The surface of IFT25 covered by this nanobody consisted of two stretches of β-strand, one near each end of the target chain, and the loops adjoining them. It offered hydrophobic side chains, a proline and a lysine side by side in a loop, and backbone groups free to form hydrogen bonds.

Target sequence: MFPQEFIIGFPKCVKISKVAIQCYLVRTLRIERSVSKDPVGFQQCIEKDLQHTEGHLQMEEFPLPDFQATYLRFIIKSGFDHFVSVHRVMAEGTAENT

Starting nanobody: EVQLVESGGGVVQPGGSLRLSCAASGFTFSDYWMSWVRQAPGKGPEWVSSIQSNGIVKLYADSVKGRFTISRDNSKNTLYLQMNSLRPEDTALYYCARDRDGGGNGDDGVSSQGTLVTVSS

A model of the two together, with the target as the first chain:
Amino acid sequence: MFPQEFIIGFPKCVKISKVAIQCYLVRTLRIERSVSKDPVGFQQCIEKDLQHTEGHLQMEEFPLPDFQATYLRFIIKSGFDHFVSVHRVMAEGTAENT
Amino acid sequence: EVQLVESGGGVVQPGGSLRLSCAASGFTFSDYWMSWVRQAPGKGPEWVSSIQSNGIVKLYADSVKGRFTISRDNSKNTLYLQMNSLRPEDTALYYCARDRDGGGNGDDGVSSQGTLVTVSS
């Protein structure tokens, strides 16, 4: 049940600038990053207790200070109810083009 | 047949805004990364931005970060580029490209013909 997690991979190592999530009933959210070619070796970037208002989606943005990553892992450690939902996830960054 | 058709180019003053559209047909749009590429007069192609097939990951060249926003609507098979705070150096032929893995090269071989954006006073 908890924790629940998912991973976003990038096509190459990027400098992350922002991560956003639209979710419901999520209480504690943790975001980790990895620079490995495989989804291993994650390090914590953020852990935050989100606020919940009945009937309203949780719209969270995290301005990350140009962290390099090949993977981001999102960990939902707890919720305000038995079930939680994730409606949208977004990650923005910059990459070199050769 | 696989086609990408762009629109929205034109002439705008420095500091202005334009929104480009790219309509896709002939393939499953939601399976592919999409990219915007530009080519200024007398220069080679320059990658501008890419967006993951499901819209989760958005990548930008440093030169446009904070000014341009890529987006897509998979229900309409359409890719967009919102260009704000335009500068004369943004003047170029802009085209969209299908991208298999988000590398930004357009090496899939499917691209549009291009729409001209001119930023001048």
């Amino acid at each position: 049940m908890f924790p629940q997690e998912f991973i976003i991979g990038f096509p190459k190592c990027v400098k992350i600038s922002k991560v956003a999530i639209q979710c419901y009933l999520v209480r504690t959210l943790r975001i980790e990053r990895s620079v490995s070619k495989d989804p291993v070796g994650f390090q914590q970037c953020i852990e935050k207790d989100l606020q919940h208002t009945e009937g309203h989606l949780q719209m969270e943005e995290f301005p990350l200070p140009d962290f390099q990553a090949t993977y981001l892992r999102f960990i939902i450690k707890s919720g305000f109810d038995h079930f939680v939902s994730v409606h949208r996830v977004m990650a923005e960054g910059t990459a070199e083009n050769t | 047949e696989v086609q990408l058709v762009e629109s929205g180019g034109g002439v705008v003053q420095p500091g202005g805004s334009l929104r480009l559209s790219c309509a896709a047909s002939g393939f499953t749009f939601s399976d592919y990364w999409m990219s915007w590429v530009r080519q200024a007069p007398g220069k080679g192609p320059e990658w501008v931005s890419s967006i993951q097939s499901n819209g989760i990951v958005k990548l930008y060249a440093d030169s446009v970060k904070g000014r341009f926003t890529i987006s897509r609507d998979n229900s309409k098979n359409t890719l967009y580029l919102q260009m704000n705070s335009l500068r004369p150096e943004d003047t170029a032929l802009y085209y969209c490209a299908r991208d298999r893995d988000g590398g930004g090269n357009g090496d899939d071989g499917v691209s549009s013909q291009g729409t001209l954006v001119t930023v001048s006073s």

Numbering ran sequentially along each chain, without an antibody scheme. All structures and effects on binding described here were predicted by computation, and none was measured.

At the start, nanobody residues I56, K58 and Y60, in and just after CDR2, paired their backbone with target A91 and G93. Between them, V57 and L59 met hydrophobic target side chains. Nanobody W33 rested on target P11, W47 lay against target A95 and N97, and K65 formed a salt bridge with target D66. Each trial modified the working design, meaning the highest-ranked sequence up to that point.

Trial 1 made I56L+G102M+G104N. Besides its backbone bond, I56 had contacted target I8 and V89, while the CDR3 glycines G102 and G104 had grazed target P11 and N97, respectively. The variant ranked lower. It had no reliable placement on the target, so the altered branching at 56 could not be separated from the loss of two flexible glycines.

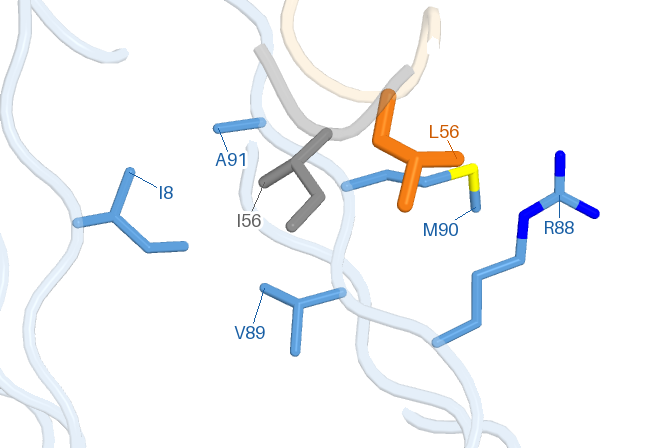
I56L is shown with target I8, R88, V89, M90 and A91, with the old side chain gray, the new one orange and the target residues blue. Each close-up shows one of several predicted models, with close polar atoms joined by dashes; the text follows the consensus of the predictions, so the two can differ.

Trial 2 introduced V57F, enlarging a valine that had leaned on target F10. The calculation disfavored it. The phenylalanine's contacts were uncertain, but its rigid ring was probably too bulky for the space beside the paired strands.

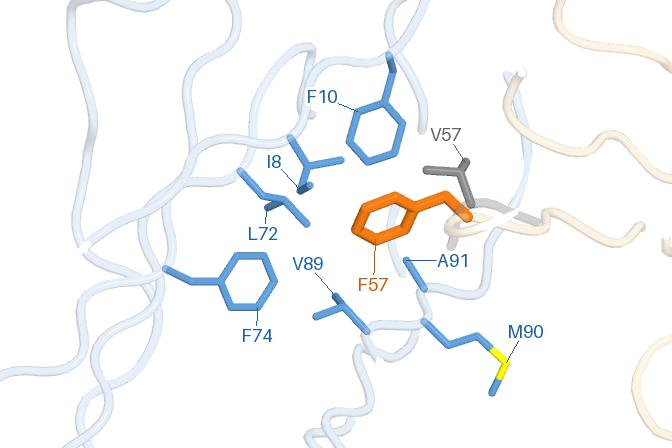
V57F is shown among target residues including I8, F10, L72 and F74.

In trial 3, V57I+D108Y changed the same valine next to target F10, along with a CDR3 aspartate that had no lasting target contact. The modelled interface improved, and this became the working design. I57 reached target I8 as well as F10, and the backbone of nanobody G103 gained a hydrogen bond to target K12. Y108 made no consistent contact. Isoleucine's extra carbon plausibly filled a small hydrophobic gap, although neither mutation was tested alone.

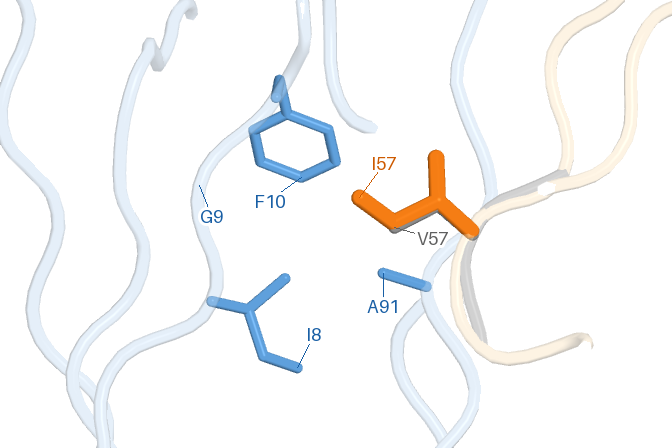
V57I is shown beside target I8, G9, F10 and A91.

Trial 4 combined I56W+L59Y. The side chain of I56 had lain against target V89, and L59 had nestled among target P11, V14 and G93. A large predicted loss followed. No dependable complex emerged, and one or both aromatic rings may have been too large to let the backbones pair.

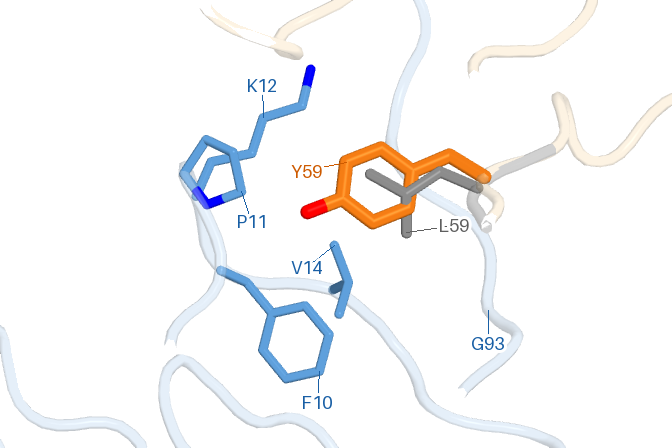
L59Y is shown with target F10, P11, K12, V14 and G93.

Trial 5 altered CDR3 with D101L+N105T. D101 had only brushed target P11, whereas N105 had hydrogen-bonded to target K12. This variant ranked far lower, and its position on the target was unresolved. The shorter reach of threonine may have broken the bond to the lysine, though replacing a charged loop residue with leucine could also have mattered.

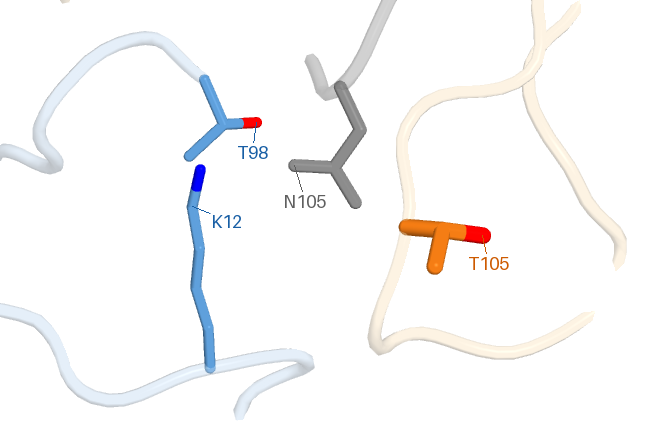
N105T is overlaid on the earlier design's pose, near target K12 and T98.

Trial 6, W33Y+N105F, replaced the CDR1 tryptophan resting on target P11 and the asparagine bonded to target K12. The pair was expected to hurt binding greatly. New contacts could not be assigned with confidence, but both mutations disturbed the hold on the same target loop, and either might have been responsible.

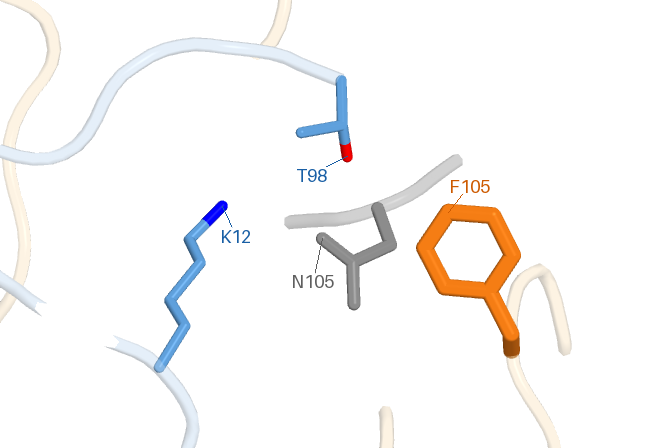
N105F is overlaid on the earlier design's pose, with target K12 and T98.

D101N+G103D made up trial 7. D101 had been in marginal contact with target P11, and G103 had offered its backbone to target K12. The result was a predicted loss, with no well-defined binding arrangement. An aspartate near a lysine might seem attractive, but glycine allows backbone angles that other residues resist, and the hydrogen bond may have depended on them.

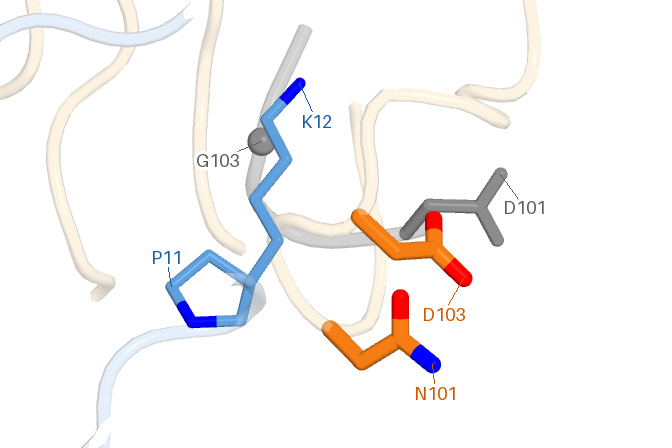
G103D and D101N are shown near target P11 and K12.

Trial 8 tested N105F alone, removing the amide that had bonded to target K12. The calculation strongly disfavored it and gave no trustworthy placement. This mutation was therefore enough to produce a loss like that of trial 6, suggesting that this working design relied on its polar contact with the lysine.

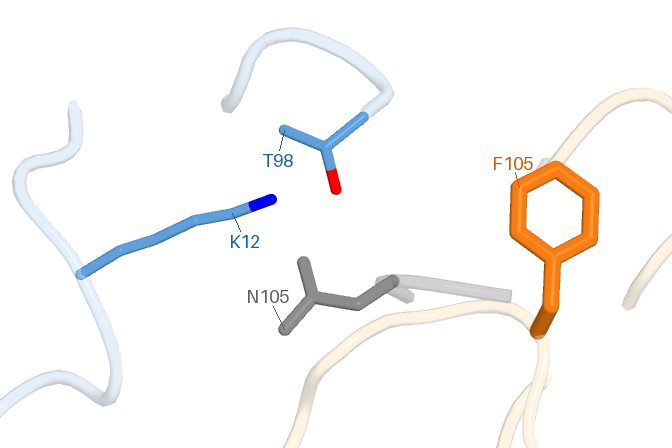
The single mutation N105F is superimposed on the earlier design's pose, beside target K12 and T98.

Trial 9 brought I56V+L59F to the pairing strand, where I56 had touched target V89 and L59 had touched target P11, V14 and G93. The modelled interface deteriorated sharply, leaving the new contacts uncertain. As in trial 4, a ring at 59 may have crowded a site suited to leucine, but again position 56 had changed too.

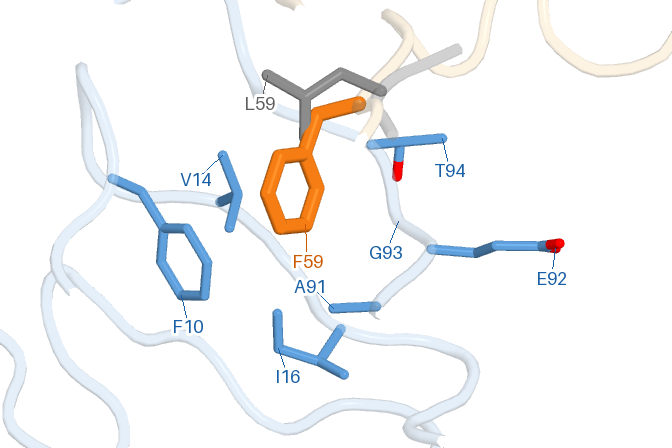
L59F is shown among target residues including F10, V14, I16 and G93.

Trial 10 applied I57W+K58V+G103W. I57 had contacted target I8 and F10, K58 had stretched over target M90 and E92 while pairing through its backbone, and G103 had bonded to target K12. The variant fell far below the working design in rank and could not be placed reliably. Overfilling at 57 would agree with trial 2, although the other two mutations also changed interface residues.

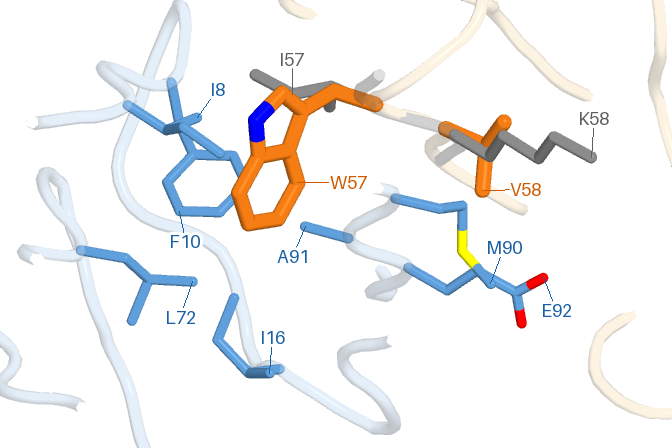
I57W and K58V are overlaid on the earlier design's pose, with target residues including I8, F10, M90 and E92.

Trial 11 made G109D, late in CDR3, where the glycine had no persistent contact with the target. The calculation favored the mutation, and it joined the working design. The aspartate had no regular target partner either, so direct contacts did not explain the gain.

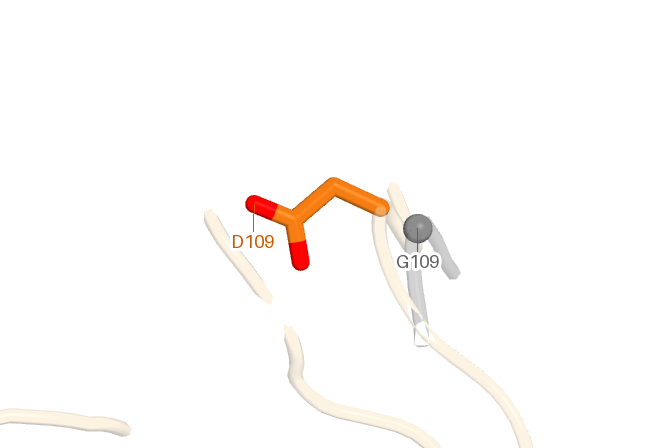
G109D is shown, with no target residue near enough to be drawn.

In trial 12, K58W+N105L replaced a lysine lying against target E92 and an asparagine that by then only skimmed target P11, K12 and T98. The variant ranked lower. W58 kept the backbone bonds to target A91 and G93 and covered M90 and E92, while L105 settled against target P11 and K12. However, nanobody L59 lost its contact with target P11. The added hydrophobic contact perhaps failed to repay that shift, or the removal of a positive charge near target E92.

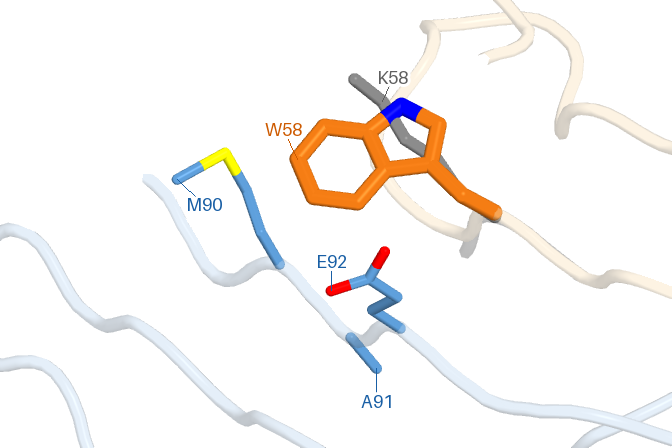
K58W is shown with target M90, A91 and E92.

Trial 13 combined L59S+G102R+G104F. L59 had occupied its site among target P11, V14 and G93, while G102 had lightly touched target P11, and G104 target K12 and T98. The predicted loss was large, and no convincing complex formed. Small, polar serine probably left the leucine's site unfilled, though bulky replacements for the glycines might also have distorted CDR3.

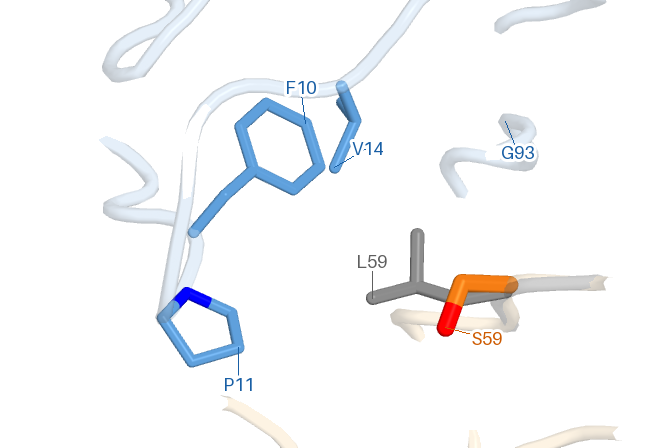
L59S is superimposed on the earlier design's pose, with target F10, P11, V14 and G93.

Trial 14 introduced I57F, changing the isoleucine that had sat against target I8 and F10. It was strongly disfavored by the calculation. Although the ring's contacts were unreliable, the result echoed trial 2 and supported the inference that this site accepted a branched aliphatic chain more readily than an aromatic one.

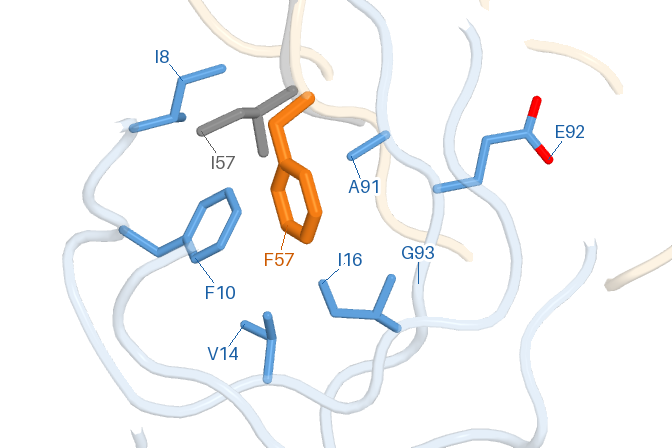
I57F is shown among target residues including I8, F10, V14 and I16.

Trial 15 made W33Y+G55P+N105F. W33 had rested on target P11, G55 had lacked a stable target contact, and N105 had grazed target P11, K12 and T98. The combination gave a predicted gain and became the working design. Y33 only brushed target P11, but P55 met target I8 and V89, and F105 lay against target P11, K12 and A95. Nanobody I56 traded its side-chain contact with target V89 for R88 and M90, and added a backbone hydrogen bond to V89.

The contrast with trial 6 suggested that proline, which restricts the backbone, helped extend the strand pairing. However, the background now also included D109, and N105 had already lost its hydrogen bond, so replacing it may have cost less.

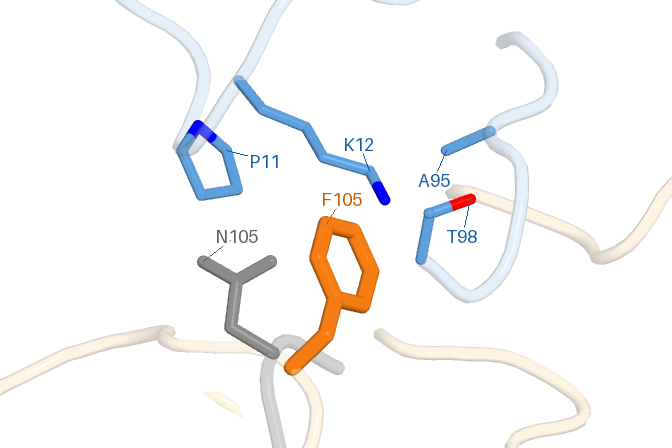
N105F is shown with target P11, K12, A95 and T98.

Trial 16, D101E+F105N, lengthened an aspartate that had no sustained target contact and replaced the phenylalanine lying on target P11, K12 and A95. The variant ranked higher, and both mutations were kept. N105 hydrogen-bonded to target K12 and to the backbone of P11, while E101 just reached P11. Polar bonding appeared to suit this loop better than an aromatic contact, although a contribution from E101 could not be excluded.

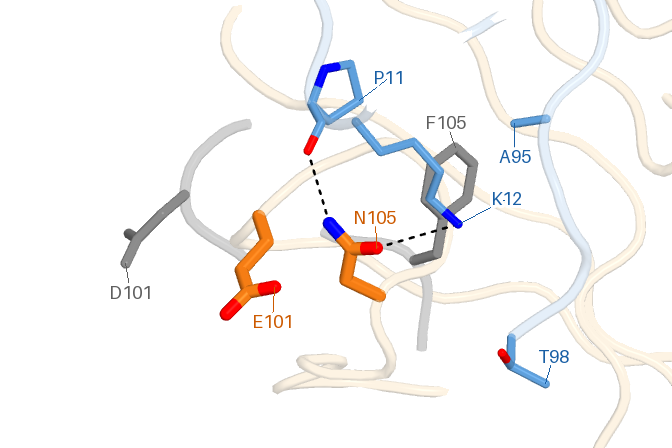
F105N and D101E are shown with target P11, K12, A95 and T98.

This last variant was the best of the series. Carrying W33Y+G55P+V57I+D101E+D108Y+G109D, it ranked far above the start, and its interface was predicted with confidence.

Final nanobody: EVQLVESGGGVVQPGGSLRLSCAASGFTFSDYYMSWVRQAPGKGPEWVSSIQSNPIIKLYADSVKGRFTISRDNSKNTLYLQMNSLRPEDTALYYCARDREGGGNGDYDVSSQGTLVTVSS

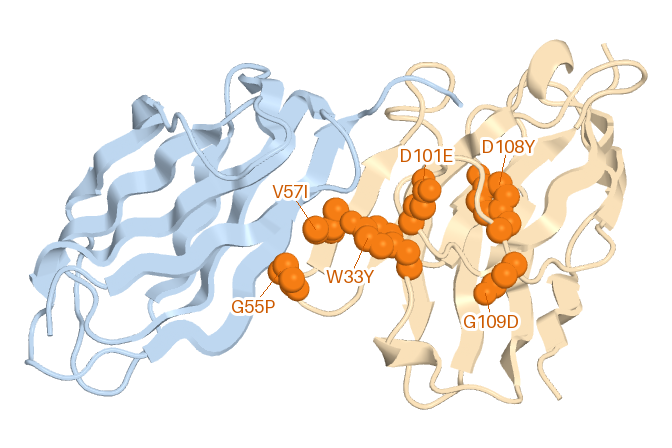
The whole final complex is shown with the target pale blue, the nanobody pale orange and the side chains that differ from the start as orange spheres.

Above all, the predictions favored a binder that laid a strand alongside the target's own, with nanobody I56, K58 and Y60 bonding to the backbone of target V89, A91, G93 and A95. The preferred side chains there were mostly aliphatic and moderate in size: proline at 55 against target I8 and V89, isoleucine at 56 against R88 and M90, isoleucine at 57 against F10, and leucine at 59 among P11, V14 and G93. Around this core, the best design placed aromatic residues at 33 and 47, on target P11 and on A95 and N97 respectively, and held target K12 through a glycine backbone at 103 and an asparagine at 105.

The clearest thing to avoid was an aromatic ring at 57. Variants with rings at 56, 58 or 59, serine at 59, or replacements for the glycines at 102 to 104 also ranked lower, though always in combination with other mutations. Phenylalanine at 105 was tolerated in only one setting, and even there the predictions preferred a variant that restored the hydrogen-bonding amide.